A tryptophan, the only one in its chain, sits on a strand at the binding site of this target, a carboxypeptidase-like regulatory domain-containing protein from Pontibacter. Nearby are small hydrophobic side chains, several aspartates and an arginine. The binder is a 73-residue minibinder.

Target sequence: MILIFCSSTNSFGQNKIISGRIIDEHLNPLADAVIQTLDSTYAARADKDGYYVLKVPEETKRIKAWAVGMETETFNLSNNCEFNLILFDNIIAEFETKAEHQERYKNRKRELPRLCKEAINKGIIDKNKPCS

Starting binder: NALDDGEGGEPTPASLARIQRMQELNPIMVKLLERLGVTNVTNQEIRKIARAVVDLPDPRAAAARIAEELKRQ

Co-folded model of the target and the binder:
């Protein structure tokens, strides 16, 4: 009788759990925000307090997040499984071109490290935590 | 453990469609508030309004009535 070691043959295709909170640049939770893989095969919806749980393939390195009235953004997980997100308002200024909008959004994103630090200090989000 | 699909699990097609309808209402509200000269309404408040009206029979009319009410404040 031949015994088969199942654990040695299925290292790929395994899933991991990513969880965290999605908030806006004003540190308010984003209910119903959607977090997903780039191909949209795996998705989760944040609850009323902005918390999400997303099951993805173990090799997943990037995710996309979007919400009503917010800029859609892609994030690198950087081997984190507790992963907290800040999205910026999709602000449309009167008479701005698409290029001016993108430059203004790029400039607003420079505040992200400060916003993250503030949110952590206020206990609104935690530091991201590695998977293992 | 019991299965729990309420912990921010996979969204259903119905829930995604509802979120898309809210997303469509958002720019309508923004444009209306701009036309009415209402300048102190936050994006969070606009999102809350979209959620409040999305399941009503005429969400755009309800949103318009709320925008007019905000003008009077």
């Amino acid at each position: 009788m031949i015994l088969i070691f199942c654990s040695s043959t299925n290292s790929f295709g395994q899933n991991k759990i990513i969880s965290g909170r999605i908030i806006d640049e004003h540190l308010n939770p984003l209910a119903d925000a959607v977090i997903q893989t780039l191909d949209s095969t795996y998705a989760a919806r944040a609850d009323k307090d902005g918390y999400y749980v997303l099951k993805v393939p173990e090799e997943t390195k990037r995710i996309k997040a979007w919400a009503v009235g917010m800029e859609t953004e892609t994030f690198n997980l950087s081997n984190n499984c507790e992963f907290n997100l800040i999205l910026f308002d999709n602000i449309i200024a009167e008479f701005e071109t698409k290029a001016e909008h993108q430059e203004r959004y790029k400039n607003r994103k420079r505040e992200l490290p400060r916003l993250c630090k503030e949110a952590i200090n206020k206990g609104i989000i935690d530091k991201n935590k590695p998977c293992s | 453990n019991a299965l729990d699909d309420g912990e921010g699990g996979e969204p259903t097609p119905a829930s995604l469609a509802r979120i898309q309808r809210m997303q469509e209402l958002n720019p309508i509200m923004v444009k209306l508030l701009e036309r009415l000269g209402v300048t102190n309404v936050t994006n969070q408040e606009i999102r809350k309004i979209a959620r409040a009206v999305v399941d009503l029979p005429d969400p755009r009319a309800a949103a318009a009535r709320i925008a007019e009410e905000l003008k009077r404040q």

All structures and binding outcomes here come from computer prediction, not measurement. At the start, the binder's opening loop runs along target A43, A44 and R45, helix 1 covers target V34, W66 and V68, and helix 2 supplies polar contacts. Each trial makes replacements in the working design, the best binder so far, and is compared with it.

## Trial 1

Q: Binder G9 makes a backbone-to-backbone hydrogen bond with target R45, while Q20 grazes target W66 and M22 rests on V68. What does G9L/Q20I/M22L do?

A: Predicted binding is far weaker, with no reliable pose. Leucine may not fit where glycine hugs the strand, but any of the replacements could be responsible.

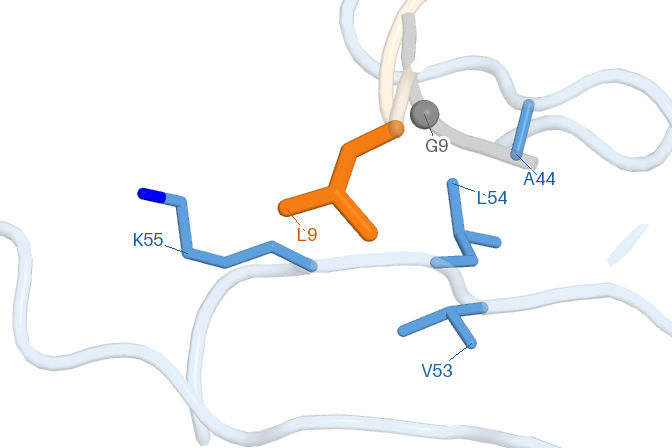
G9L near target A44, V53, L54 and K55, with the old side chain gray, the new one orange and target residues blue. These views use one predicted model apiece and draw its polar contacts as dashes; the text follows the consensus of the predictions, so the two can differ.

## Trial 2

Q: E34, in binder helix 1, has no lasting target contact. How does E34H fare?

A: It is predicted to bind more tightly and becomes the working design. H34 packs against target E94, and removing a negative charge near that glutamate probably helps. Binder Q23 also trades its contact with target W66 for a hydrogen bond to the G69 backbone.

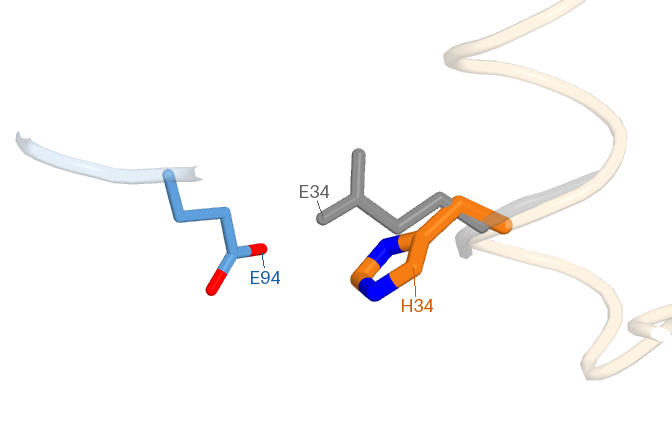
E34H beside target E94.

## Trial 3

Q: Binder Q23 lies on target V68 and bonds to the G69 backbone, while D5 and A14 have no steady partners. What follows from D5E/A14E/Q23N?

A: The set comes out ahead in the prediction and is kept. N23 preserves both interactions, neither glutamate finds a partner, and binder N26 gains contact with target G69. The shorter amide may seat the helix closer, though its effect is not isolated.

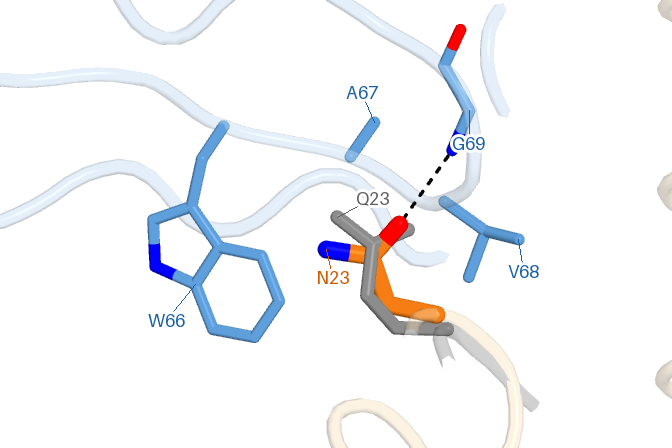
Q23N with target W66, A67, V68 and G69.

## Trial 4

Q: In binder helix 1, S15 brushes target R45, I19 packs against D32, R45 and W66, N23 meets V68 and G69, and R35 is free. What about S15R/I19V/N23Y/R35F?

A: The variant is predicted to bind far more weakly and has no dependable pose. Plausible causes include positive charge near target R45, reduced packing at binder position 19 and crowding at 23.

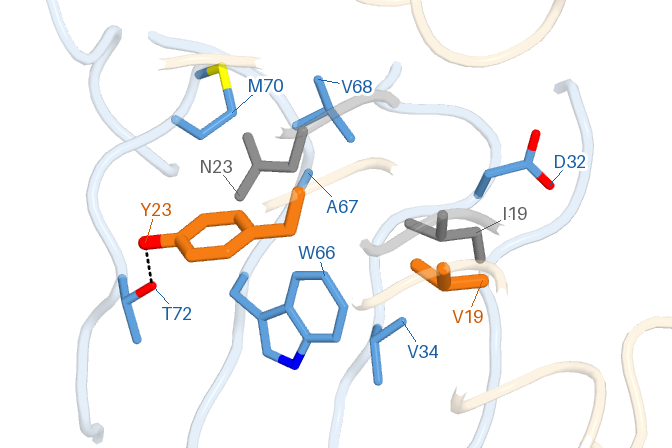
N23Y and I19V among target D32, V34, W66 and V68.

## Trial 5

Q: Binder loop residue G8 only skims target R45, A46 and D47. What is the effect of G8N?

A: This single replacement is computed to be highly unfavorable, and no convincing pose remains. Such light contacts do not explain the loss. The loop may need a backbone shape or a close approach that glycine allows.

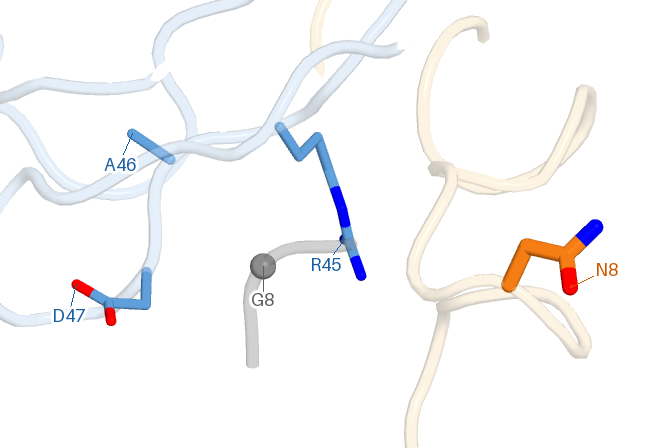
G8N, overlaid on the earlier pose, by target R45, A46 and D47.

## Trial 6

Q: Binder D4 grazes target R45, L16 packs against V34, and N26 lies on V68 and G69. How does D4Y/L16T/N26A compare?

A: It falls far behind in the prediction. Y4 only brushes target D32 and R45, T16 loses V34, and A26 scarcely reaches its partners. Shrinking the helix side chains probably costs more than new contacts elsewhere, including those with target I91, can repay.

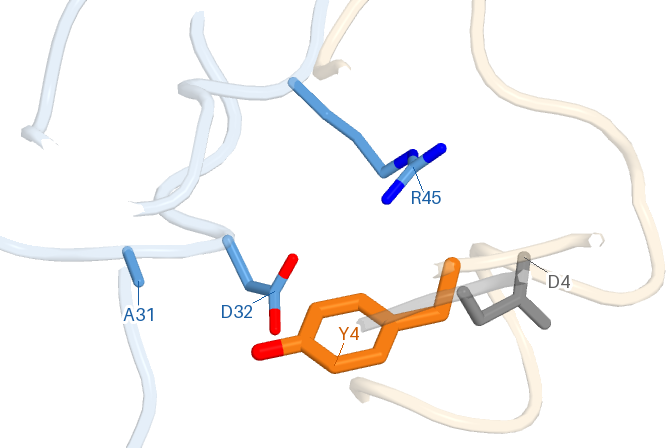
D4Y near target A31, D32 and R45.

## Trial 7

Q: Binder L16, I19 and N26 cover the patch around target V34, W66 and V68, and binder R51 forms a salt bridge with target D32. What happens with L16K/I19A/N26D/R51T?

A: Predicted binding is much weaker, and the binder has no trustworthy placement. Putting charges on a hydrophobic surface, trimming I19 and removing the bridging charge could all contribute.

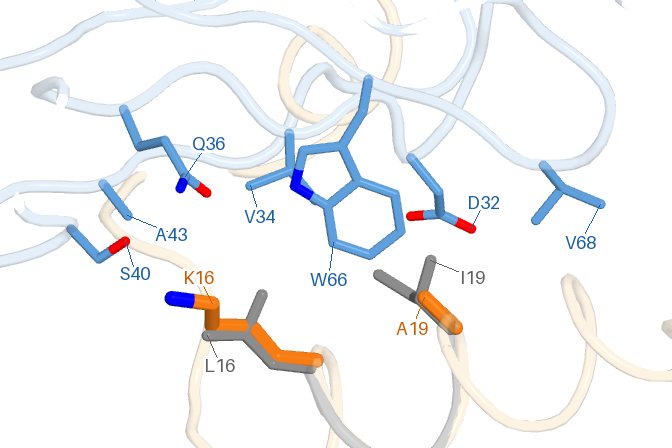
I19A and L16K, overlaid on the earlier pose, near target D32, V34 and W66.

## Trial 8

Q: Binder N26 rests on target V68 and G69. What does N26H do alone?

A: It is predicted to stabilize the complex and joins the working design. H26 keeps the same partners, and its flat ring probably covers this loop better. In helix 2, binder R47 gains packing against target L30, and binder R51 bonds to the target A31 backbone.

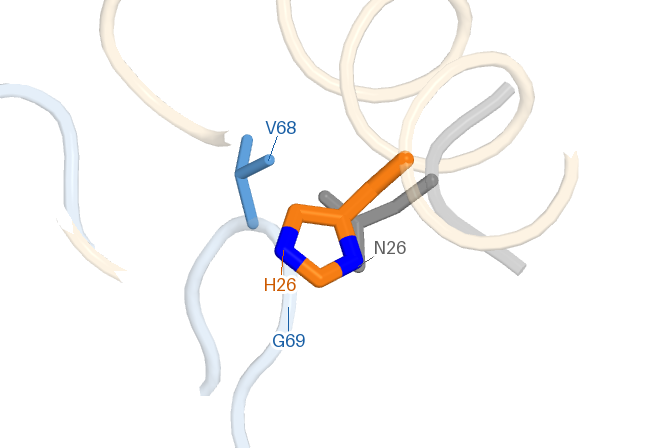
N26H against target V68 and G69.

## Trial 9

Q: Binder E10 brushes target A43, L16 sits on V34, and R51 engages D32 and the A31 backbone. How does E10W/L16Y/R51K turn out?

A: It is predicted to bind more weakly. W10 packs against target Y42 and A43, Y16 moves from V34 to W66, and K51 keeps the salt bridge but not the backbone bond. Leaving target V34 is one possible cost that the added aromatic contacts do not offset.

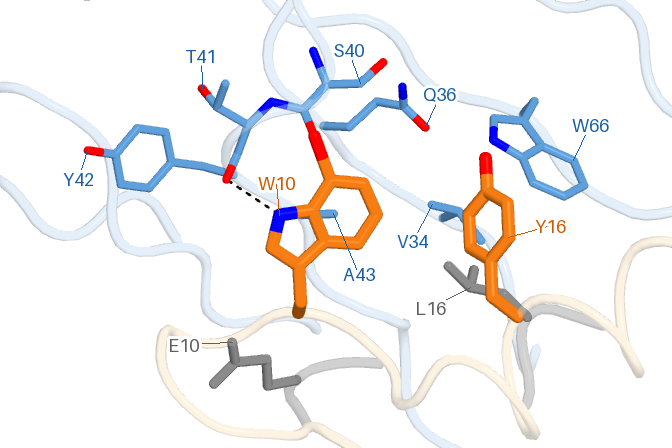
E10W and L16Y with target V34, Y42, A43 and W66.

## Trial 10

Q: Binder G6 hydrogen-bonds through its backbone to target D32 and K48, and S15 grazes R45. Binder R47 pairs with target D24 and packs against L30 and V68. What comes of G6K/S15E/R47W?

A: The combination is predicted to destabilize the complex greatly. E15 gains a salt bridge with target R45, but K6 merely packs against D32, and W47 retains only V68. The lost polar contacts at binder positions 6 and 47 are likely causes.

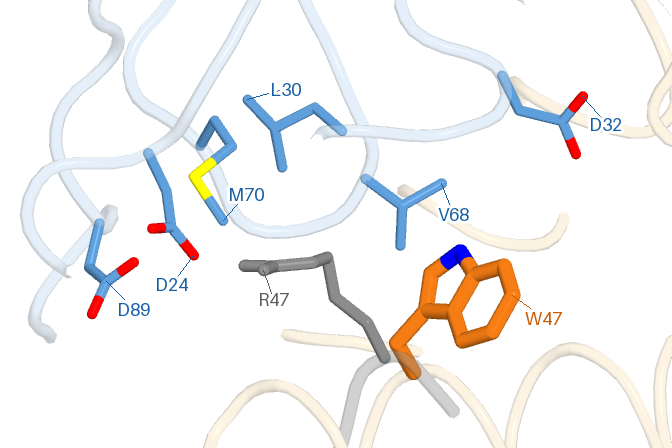
R47W among target D24, L30, D32 and V68.

## Trial 11

Q: In the working design, D4 now has a salt bridge and a backbone bond with target R45, and E10 skims A43. Binder N23 and Q44 hydrogen-bond to target G69 and N28, respectively. What about D4Y/E10I/N23A/Q44Y?

A: Predicted binding is weaker. Y4 loses contact, and I10 still only skims target A43. A23 and Y44 keep packing against target V68 and N28 but shed their hydrogen bonds, suggesting that packing alone does not replace these polar links.

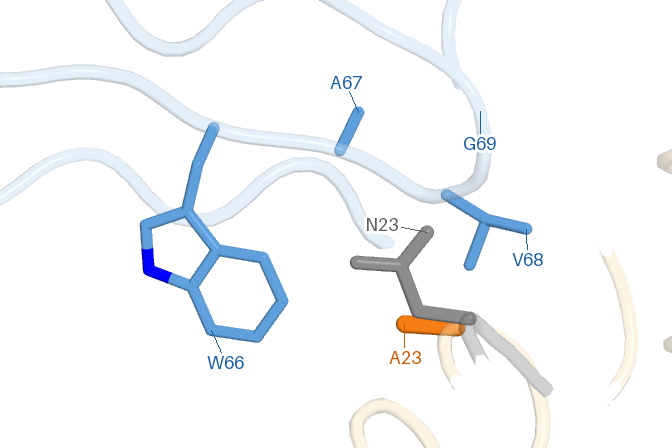
N23A beside target V68 and G69.

## Trial 12

Q: Binder H34 now makes only glancing contact with target E94. What does H34Q do?

A: Predicted binding is essentially unchanged, so H34 stays. Q34 bonds to the target I92 backbone, while binder R51 loses its bond to target A31. Either largely uncharged side chain seems acceptable here.

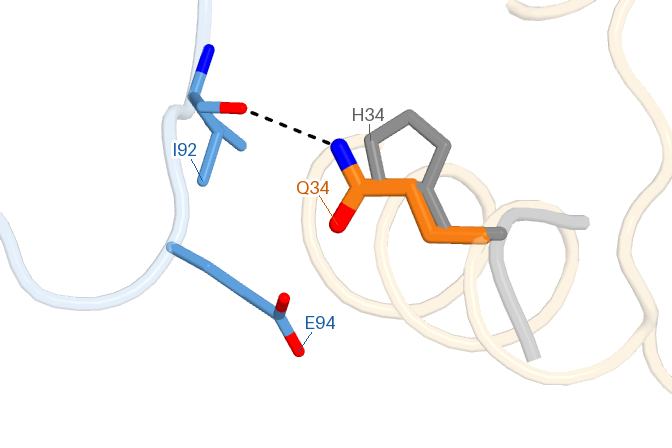
H34Q near target I92 and E94.

## Trial 13

Q: Binder E7 brushes target D47 and K48, I19 spans D32, R45 and W66, and R47 meets D24, L30 and V68. How does E7N/I19A/R47I fare?

A: It comes out behind in the prediction. N7 packs against target D47, A19 reaches only W66, and I47 lies on V68 and G69 without a salt bridge. Binder H26 also loses target V68. Reduced packing and the missing charge may both matter.

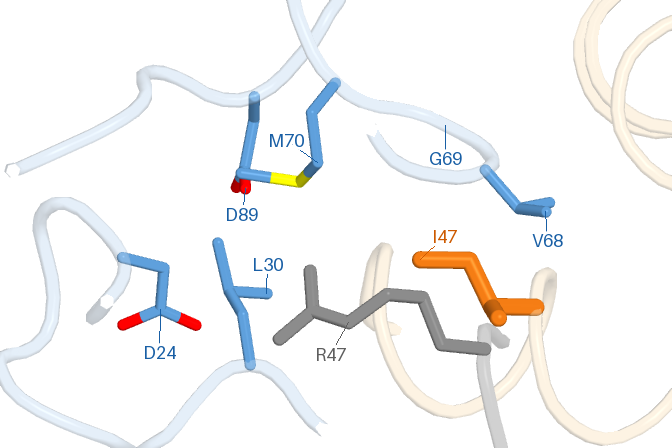
R47I with target D24, L30, V68 and G69.

## Trial 14

Q: A2, near the binder's N-terminus, has no steady target contact. What is the effect of A2P?

A: The prediction is about level, and the replacement is not kept. P2 has no steady partner either. Binder Q44 and R47 switch polar partners, which suggests that their alternative arrangements are similarly good.

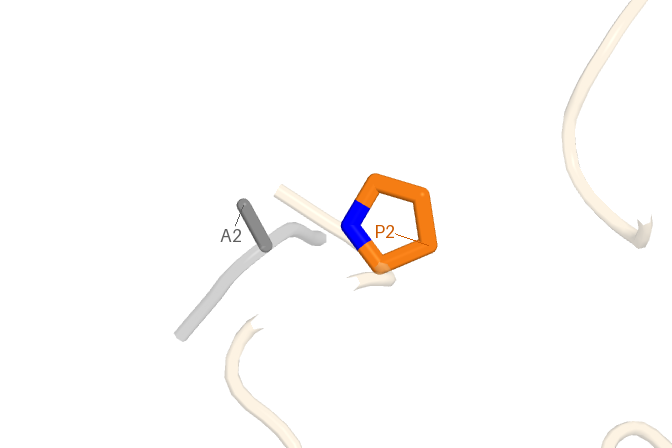
A2P, with no target residue close enough to draw.

## Trial 15

Q: Binder G6 bonds to target D32 and K48, L16 and M22 cover V34 and V68, and Q44 bonds to N28. What follows from G6N/L16S/M22Y/Q44S?

A: The variant is computed to be very unfavorable, with no reliable pose. Losing a loop glycine and the hydrophobic side chain at binder position 16 are reasonable suspects, but neither is isolated.

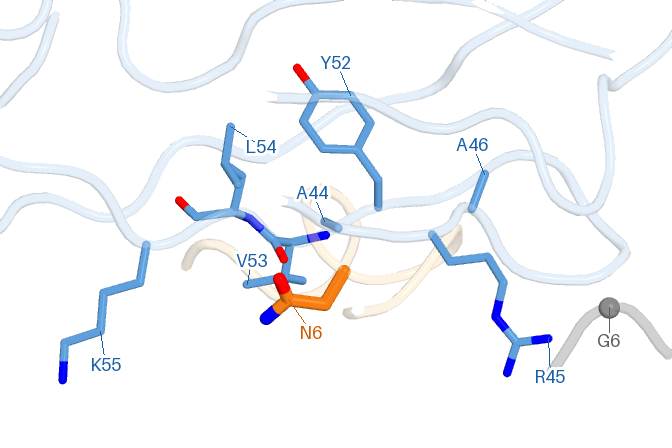
G6N, overlaid on the earlier pose, near target A44, R45 and A46.

## Trial 16

Q: Binder S15 and H34 lightly touch target R45 and E94, respectively, while A2 and helix 3's A63 have no steady contacts. What does A2P/S15E/H34Q/A63L do?

A: Predicted binding is stronger, and this becomes the working design. E15 forms a salt bridge with target R45, Q34 bonds to the I92 backbone, P2 grazes R45, and L63 stays clear. Because A2P and H34Q were each neutral alone, the salt bridge is the likeliest contributor. It also appeared in trial 10, where the accompanying replacements may have outweighed it.

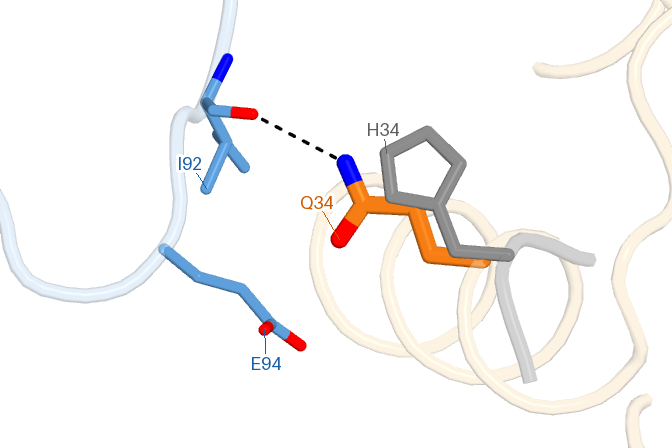
H34Q beside target I92 and E94.

## Trial 17

Q: Binder E5 now packs against target A31. How does E5D compare?

A: Predicted binding holds roughly steady, and E5 stays. D5 gains a backbone hydrogen bond with target R45 but approaches the like charge of D32, and these effects may cancel.

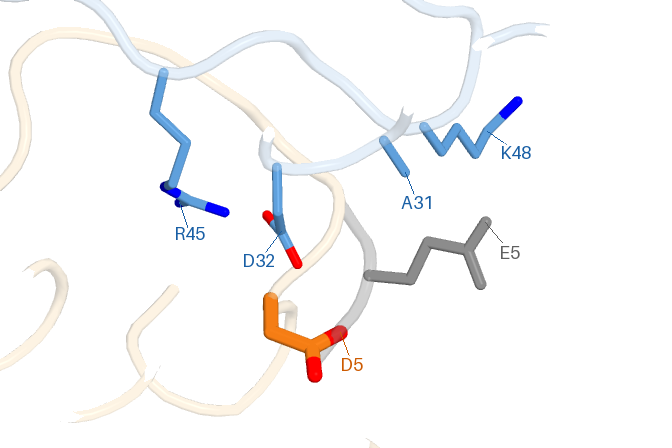
E5D among target A31, D32, R45 and K48.

## Trial 18

Q: Binder I19 packs against target D32, R45 and W66. What does I19A do alone?

A: It is predicted to bind more weakly. A19 retains only target W66, and binder R47 loses contact with target L30. A methyl group apparently cannot fill the space that isoleucine occupies.

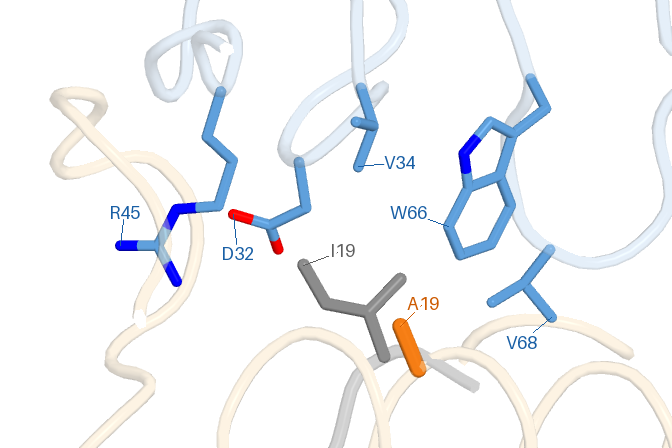
I19A with target D32, V34, R45, W66 and V68.

## What the predictions favor

The best design comes from trial 16. It has a confidently modelled interface and is predicted to bind far more tightly than the start. Its net replacements are A2P/D5E/A14E/S15E/Q23N/N26H/E34Q/A63L.

Final binder: NPLDEGEGGEPTPEELARIQRMNELHPIMVKLLQRLGVTNVTNQEIRKIARAVVDLPDPRAALARIAEELKRQ

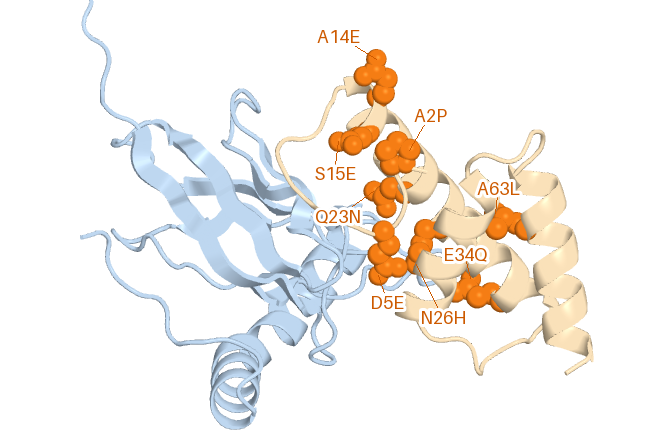
The final complex, with the target pale blue, the binder pale orange and side chains that differ from the start as orange spheres.

The predictions favor a glycine-rich binder loop, with G6 and G9 bonding to the backbones of target K48 and R45, and P11 packed alongside. Binder G8 has direct support from a single replacement.

In helix 1, they favor aliphatic bulk at binder L16 and I19, over target V34 and W66. The target V68–G69 loop suits binder M22, a hydrogen-bonding amide at 23 and histidine at 26. Histidine or glutamine at 34 is preferred to glutamate near target E94, and glutamate at 15 plausibly helps by pairing with target R45.

In helix 2, the favored design retains polar side chains. Binder N43 bonds to target G69 and D89, Q44 to D24 and P29, and R47 to the A31 and V68 backbones, while R51 pairs with D32. Support for these comes only from contacts and combined replacements.

The predictions discourage replacing the loop glycines, shrinking I19, moving away from leucine at 16, and trading hydrogen bonds or salt bridges for bulk alone.